A tryptophan on a loop was the landmark of this site on a protein-tyrosine-phosphatase from Bacilli. Around it lay histidines, a pair of helical tyrosines and several charged side chains. The binder was a 64-residue minibinder with three helices.

Target sequence: MTHVLFVCLGNICRSPMAEAVFRHMVASEGMSSQISIDSAGIGGWHAGEPPHSGTRKVLSGKGIAHESLKARQITQDDFSTFDYIVCMDEENLAALKRMAPPGVHVHRLMDFAAHLPERDVEDPYYTGRFEYVYQLVEAGCRGLLEEIKKSESPAR

Starting binder: GEEEIMKNIDANLKEEIKKDKLKQIKHMVLSLLFGDELGHEPSPETKERMKREIVKHIKAIKKL

Structure prediction before any mutation:
Amino acid sequence: MTHVLFVCLGNICRSPMAEAVFRHMVASEGMSSQISIDSAGIGGWHAGEPPHSGTRKVLSGKGIAHESLKARQITQDDFSTFDYIVCMDEENLAALKRMAPPGVHVHRLMDFAAHLPERDVEDPYYTGRFEYVYQLVEAGCRGLLEEIKKSESPAR
Amino acid sequence: GEEEIMKNIDANLKEEIKKDKLKQIKHMVLSLLFGDELGHEPSPETKERMKREIVKHIKAIKKL
């Protein structure tokens, strides 16, 4: 079982979108029994809330399930529970590296979509660009799934 | 020498922690004053959590 955690600042815009998109993608490839998926926020002020209405609108328009998603704050236990901790931007990365125990590796989502020029997934909370963020998230999630598949499928 | 290098590393770490907490405070203050992209204010419960988190971060910065 591979455990994946998506992380952003508040866990209402970017990381719940990534969780939902990735879960949908994993299910469509028949890998739901192999990959466990969750999301969390660096800040806890949205704990218990559903995703932002902009995130929900994009996901509903794509037919992607999101009704069970609730915001939560990341905990120290998450760094030992999850195999992939994947954040949205450089600020998330810096904060998570300070929180993580030694030896824990934290990824940026766009590291898995190196063919794109974007290094960060912008925070749509202020920009309103939820559809643009979806495009980046989808690309990063696709690359992440391919990376996991390589790790679980020994060559030759 | 080595003691001076370790003091500089410690000071840099404290500055990075302060910078991160200030960014979170900025986000919460902007959200409290202006809401999201559509001007929607956080719920009363979320506003109270933000106010508590702001104070907590300020106290943490003072202890650095």

All structures and effects on binding were computed, and none was measured by experiment. Each mutant was built on the incumbent, the best design up to that point, and replaced it only if it ranked higher. Mutations always refer to the binder.

D36S+S43Y changed two loop residues. D36 hydrogen-bonded to target H52 and rested on target Y125, while S43 only grazed target E49. For binding to the target, the pair was predicted to be harmful. The mutant could not be placed reliably. The shorter serine may have missed the histidine, or the tyrosine may have crowded the loop.

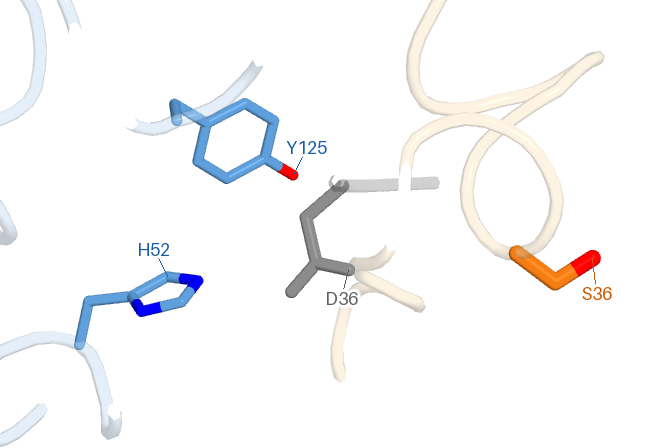
D36S beside target H52 and Y125, with the old side chain in gray, the new one in orange and the target's residues in blue. Dashes in these pictures mark polar contacts in a single prediction; a bond that most other predictions lack is treated as absent in the text.

In helix 3, R49 lay against the landmark tryptophan, target W45, hydrogen-bonded to the backbone of target W45 and A47, and formed a salt bridge with target E49. Consider R49L, which tended to worsen predicted binding. No dependable complex emerged. Leucine can pack on a ring but has no charge or side-chain donors, so this version of the interface probably relied on the arginine's polar contacts.

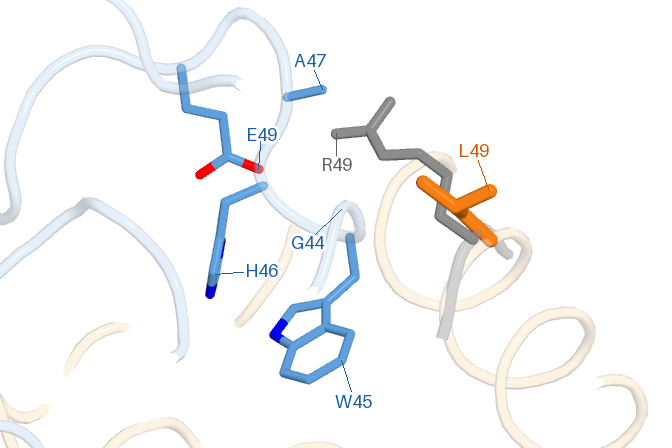
R49L near target W45, A47 and E49.

E16M+I17V altered the loop after helix 1, where E16 made a salt bridge with target R98 and I17 brushed the same arginine. The variant was weighed against the incumbent, and its predicted binding was judged worse. Its placement was uncertain. Removing a charge partner of target R98 may have mattered, although the valine's effect was not separated.

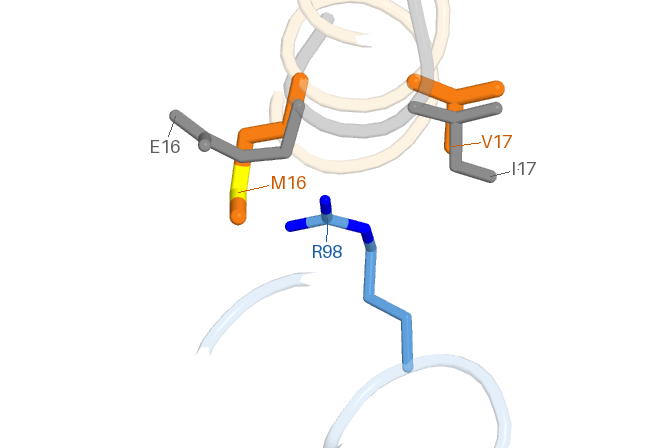
E16M+I17V next to target R98.

K23N+L30A+S43E+E53D removed a salt bridge between K23 in helix 2 and target E91. The other three residues only skimmed target Y126, E49 and W45, respectively. Applied to the incumbent, the set disfavored binding in the model. No reliable arrangement was found. The missing bridge was one suspect, and an acid placed near target E49 was another.

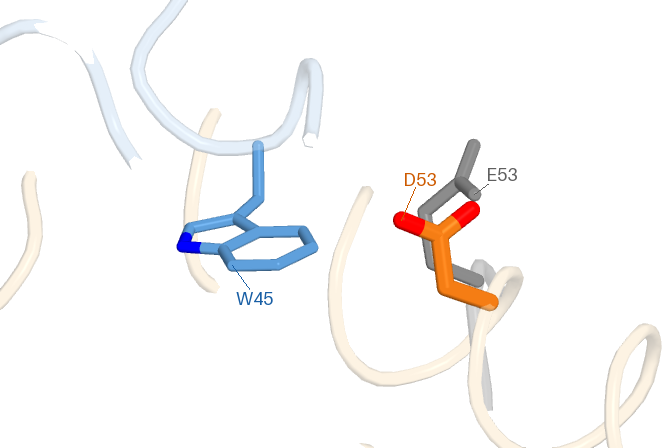
E53D beside target W45.

N8Q+H27Y paired a helix 1 residue that had no steady contact with one central to helix 2. H27 sat among target L9, W45, Y125 and Y126 and hydrogen-bonded to the last. By prediction, the pair likely favored complex formation, and it became the incumbent. Y27 packed on target L9, W45, H46 and Y125 and hydrogen-bonded to H46, while Q8 stayed clear. Binder L30 and L38 gained contacts as D36 and E37 lost some. A larger ring with a polar tip plausibly suited this aromatic hollow, though it was not tested alone.

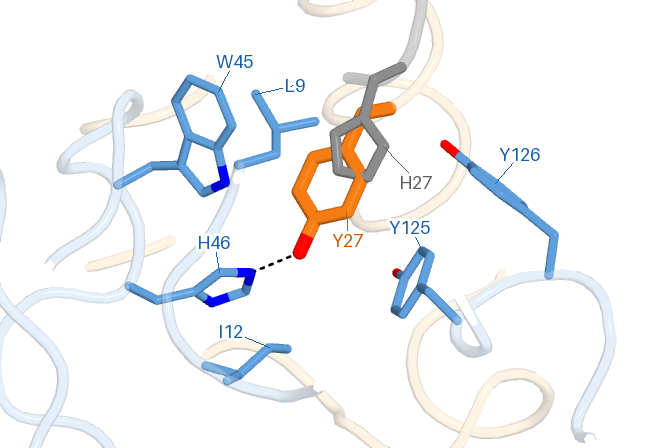
H27Y among target L9, W45, H46, Y125 and Y126.

E15F+I17N+L38D+H40D touched both ends of the interface. E15 had no lasting partner, I17 leaned on target R98, L38 met target H52 and Y125, and H40 met target I12, E49 and H52. For binding, the set was predicted to be beneficial, and it was carried forward. The binder shifted. F15 settled on target Q76 and M99, N17 stayed by target R98, and both aspartates were disengaged. Binder I5 and Q8 reached the target, while E16 lost its salt bridge. New packing along helix 1 may have outweighed the lost loop contacts.

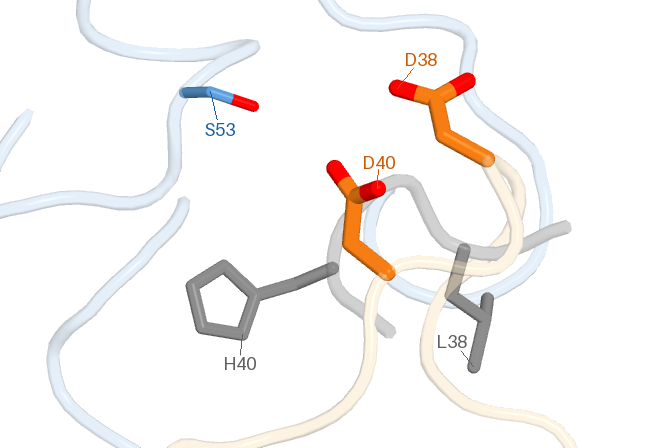
H40D+L38D near target S53, with the earlier binder laid onto the new pose.

Q8W+G35W+D36N+M50I replaced Q8, now against target Q73 and T75, and G35, at the fringe of target Y125. D36 was again bonded to target H52, and M50 in helix 3 lay on target W45. Consider the four together, which tended to worsen predicted binding greatly. The complex was left unresolved. Two bulky tryptophans, one replacing a flexible loop glycine, may have been hard to accommodate.

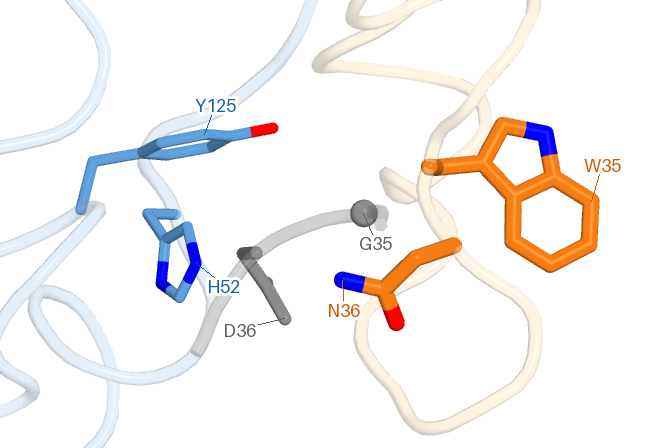
D36N+G35W by target H52 and Y125.

E16F+K23R exchanged E16, by then only grazing target I42, and K23, still bridged to target E91. Compared with the incumbent, the variant was judged better in predicted binding and took its place. F16 packed on target I42 and M99. R23 lay against target E91 without the salt bridge, and close to the like charge of target R98. Binder T46 also gained contacts with target W45 and H46. Covering a hydrophobic patch seemed the likelier benefit, but neither mutation was isolated.

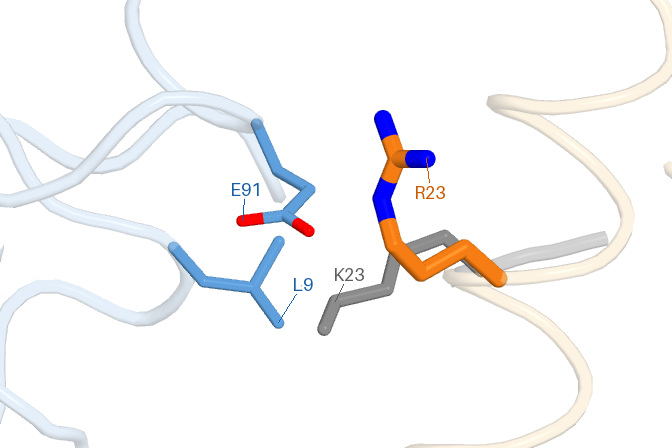
K23R beside target L9 and E91.

F15L+L30G+R49K+E53D shrank four side chains. F15 covered target Q76 and M99, L30 skirted target Y126, R49 held the backbone of target W45 and A47, and E53 leaned on that tryptophan. Applied to the incumbent, the set strongly disfavored modelled binding. No trustworthy placement remained. Reduced packing and a helix-weakening glycine could both have contributed.

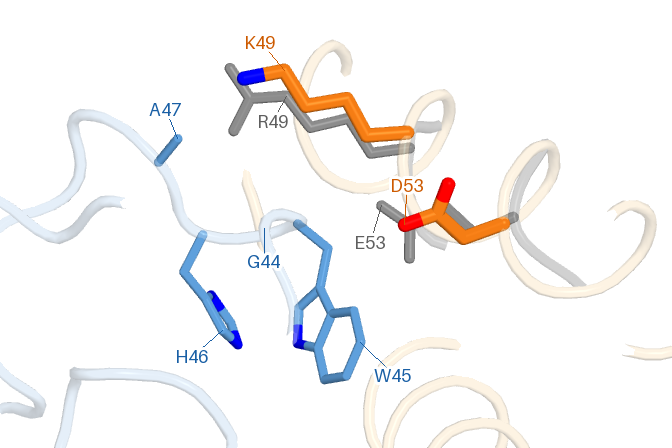
R49K+E53D near target W45, H46 and A47.

Q8Y+E37M replaced Q8, on target Q73 and T75, and loop residue E37, which lay along target Y126, T127 and G128 and shared a backbone hydrogen bond with target Y125. The pair likely disfavored complex formation, by a large computed margin. Y8 retained only target T75, and M37 only target G128, with the backbone bond gone. Both edges of the interface appeared to have loosened.

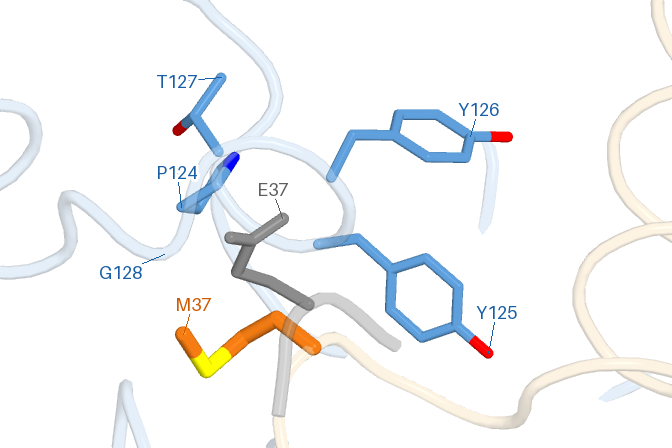
E37M along target Y125, Y126, T127 and G128.

I5Q+R49I+E53L changed I5, which rested on target A47, together with R49 and E53, both on target W45. For binding, the set was predicted to be about inconsequential, and the incumbent stayed. I49 and L53 packed on the tryptophan. The arginine's backbone bonds were gone, but Q5 bonded to the backbone of target G44 and W45. This may have compensated, which would explain why losing R49 was tolerated here but not in R49L.

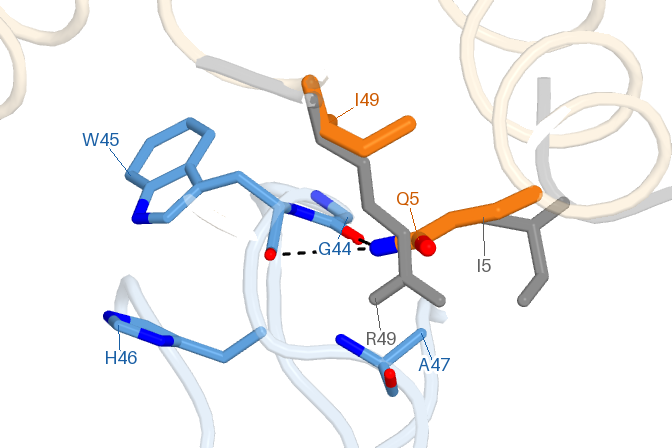
I5Q+R49I around target G44, W45, H46 and A47.

N17I+Y27H+D36E+K63I affected N17 on target R98, Y27 in its hollow with a bond to target H46, D36 on target H52 and Y125, and K63, which had no steady partner. Consider this combination, which tended to make predicted binding much worse. The binder found no convincing position. That fitted a preference for tyrosine at 27, though the lengthened acid at 36 could equally have been responsible.

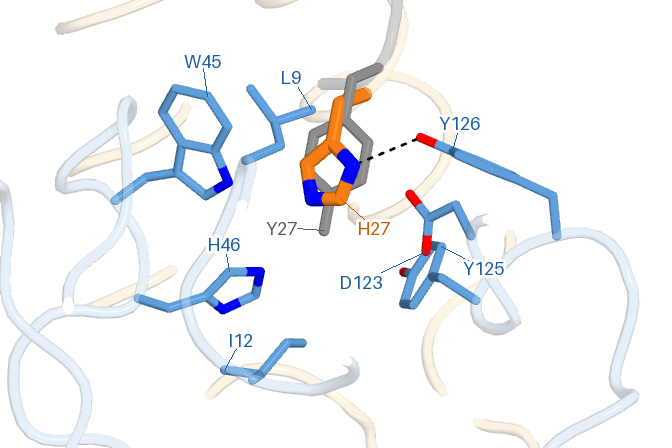
Y27H amid target L9, W45, H46, Y125 and Y126.

N12L stood alone. In helix 1, N12 hydrogen-bonded to the backbone of target I74 and touched target M99. Set against the incumbent, the variant was judged far worse in predicted binding. Its position on the target was unclear. Leucine cannot supply that hydrogen bond, and in this background its extra hydrophobic surface apparently did not make up the loss.

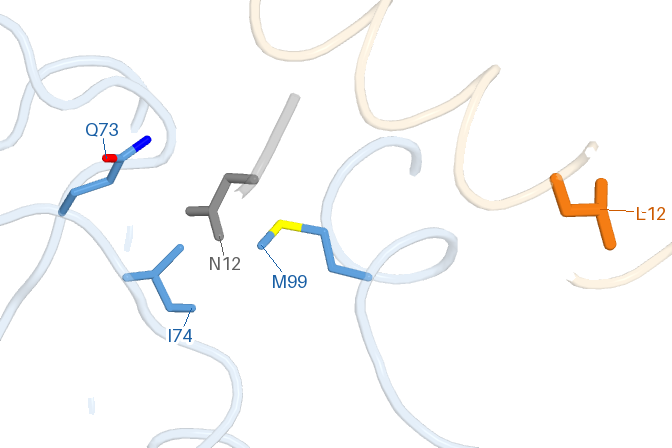
N12L near target Q73, I74 and M99.

I5L+R23E+Y27R+R49Y altered I5 on target A47, R23 on target E91, Y27 in the aromatic hollow, and R49 on the loop bearing target W45. Applied to the incumbent, the set heavily disfavored computed binding. No credible complex was obtained. An acid facing target E91 and a charge replacing the central ring were both plausible causes.

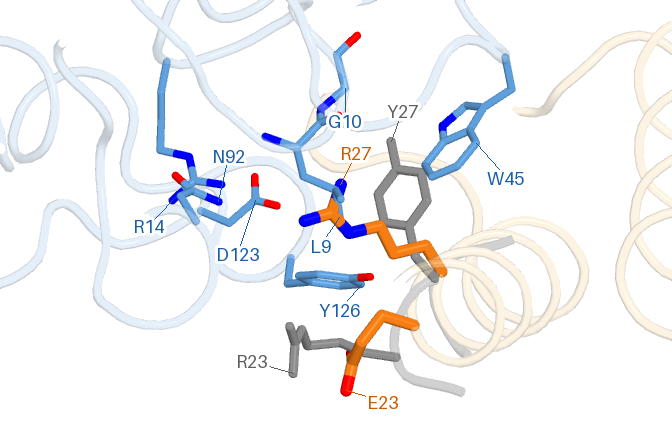
Y27R+R23E near target L9, W45, N92 and Y126.

S31F replaced a small helix 2 residue that touched and hydrogen-bonded to target Y125. According to the model, it likely favored complex formation, and it became the incumbent. F31 packed on both target H46 and Y125. The backbones of binder F15 and G35 gained bonds to target R98 and Y125, respectively, and D36 bonded to target S53, although a few packing contacts lapsed. With no other mutation present, the inference was fairly direct: a ring between two target rings was worth more than the serine's hydrogen bond.

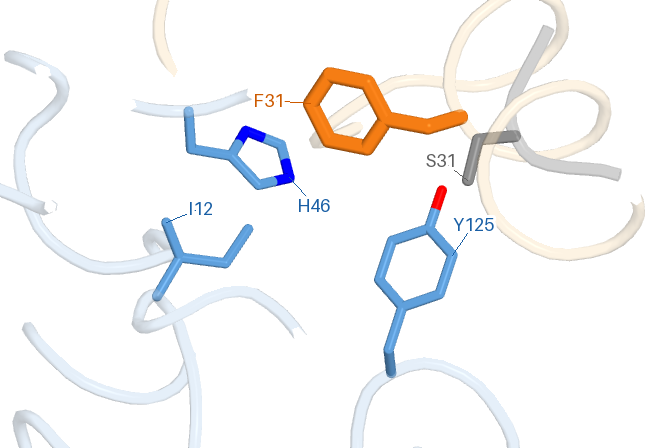
S31F beside target I12, H46 and Y125.

Q24Y+L30A+D40Y changed Q24 and L30 in helix 2, which rested on target W45 and Y126, and D40, at the margin of target R56. For binding, the set was predicted to be harmful. Yet Y24 reached target L9 as well as W45, Y40 met target I12 and H52, and A30 made a backbone bond to target Y125. Binder I9, F15 and F16 each lost a contact, so the added bulk may have disturbed the fit elsewhere. The contacts gave no clear explanation.

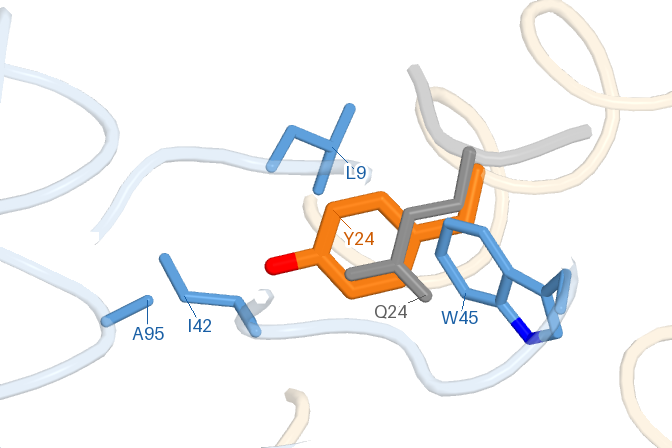
Q24Y among target L9, I42, W45 and A95.

N12L+K14P+E53V changed N12, still bonded to the backbone of target I74, along with K14, which had no regular contact, and E53 on target W45. Consider this trio, which tended to improve predicted binding and was adopted. L12 packed on target Q73, I74 and M99, while P14 and V53 stayed off the target. Binder F15 and F16 gained packing as Q8 and I9 lost some. Since N12L alone had fared badly, context evidently mattered. Proline may have reshaped the end of helix 1, but V53 and the earlier S31F also distinguished the two cases.

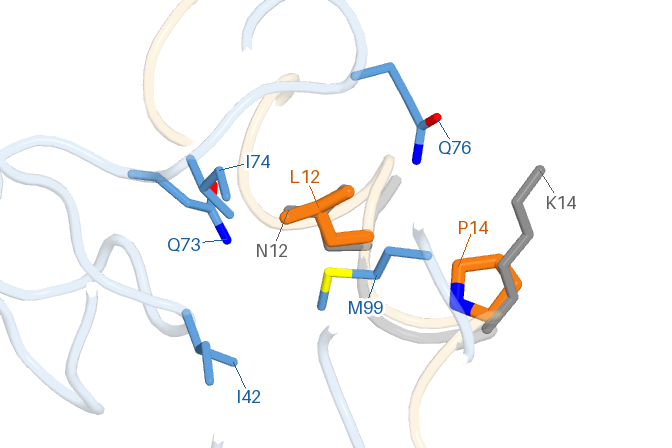
N12L+K14P near target Q73, I74 and M99.

L12N+D36E replaced L12, on target Q73, I74 and M99, and D36, which lay on target H52 and hydrogen-bonded to both the backbone and side chain of target S53. Beside the incumbent, the variant was judged worse in predicted binding. N12 recovered its bond to target I74, but E36 lost steady contact, and binder F15 let go of target R98. The longer acid may have overshot its partners, though the cost could not be divided between the two mutations.

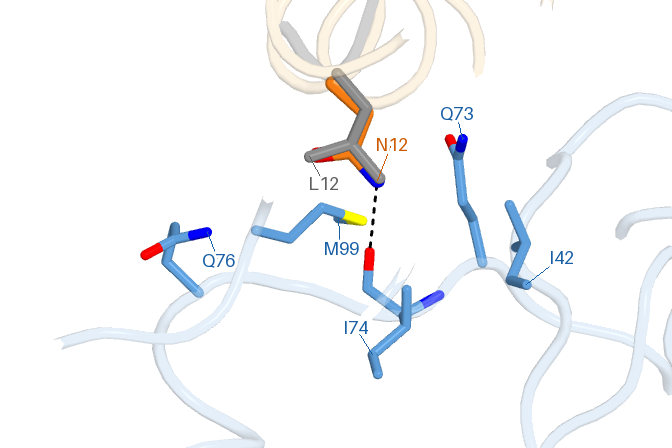
L12N by target Q73, I74 and M99.

D20T removed a helix 2 aspartate that formed a salt bridge with target R98. Applied to the incumbent, it disfavored predicted binding. T20 held no steady contact, and distant binder residues S43 and T46 lost contacts too. The charge pair probably helped to seat the whole binder.

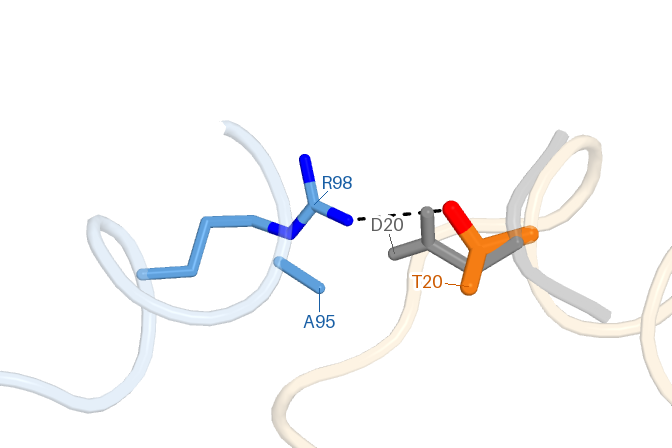
D20T beside target A95 and R98.

The best design overall was therefore the one produced by N12L+K14P+E53V, which also carried N8Q+H27Y, E15F+I17N+L38D+H40D, E16F+K23R and S31F. It was predicted to bind far better than the start, with a confidently modelled interface.

Final binder: GEEEIMKQIDALLPFFNKKDKLRQIKYMVLFLLFGDEDGDEPSPETKERMKRVIVKHIKAIKKL

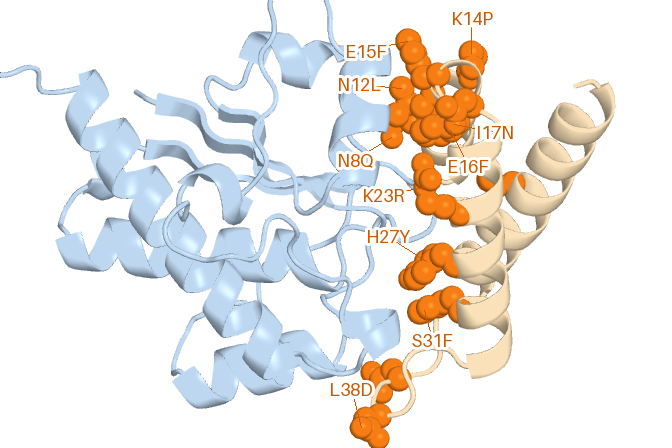
The final complex, with the target in pale blue, the binder in pale orange and side chains that differ from the start as orange spheres.

The predictions favored an aromatic center, with binder Y27 and F31 against the rings of target W45, H46 and Y125, and with Q24, M28 and M50 also packed on the tryptophan. They favored a second, hydrophobic patch of binder L12, F15 and F16 over target M99 and its neighbors, although leucine at 12 helped only as part of a combination. Polar anchors completed the interface: an acid at binder 20 for target R98, a short aspartate at 36 for target H52 and S53, and arginine at 49 for the backbone of target W45 and A47, dispensable only in a mutant that bonded to that loop from elsewhere.

The predictions argued against removing those anchors without compensation. More tentatively, since the mutations came in groups, they argued against large rings at binder 8, glutamate at 36, and histidine or arginine in place of Y27. Added rings were best supported at binder 15, 16 and 31, where they covered the target's hydrophobic or aromatic side chains.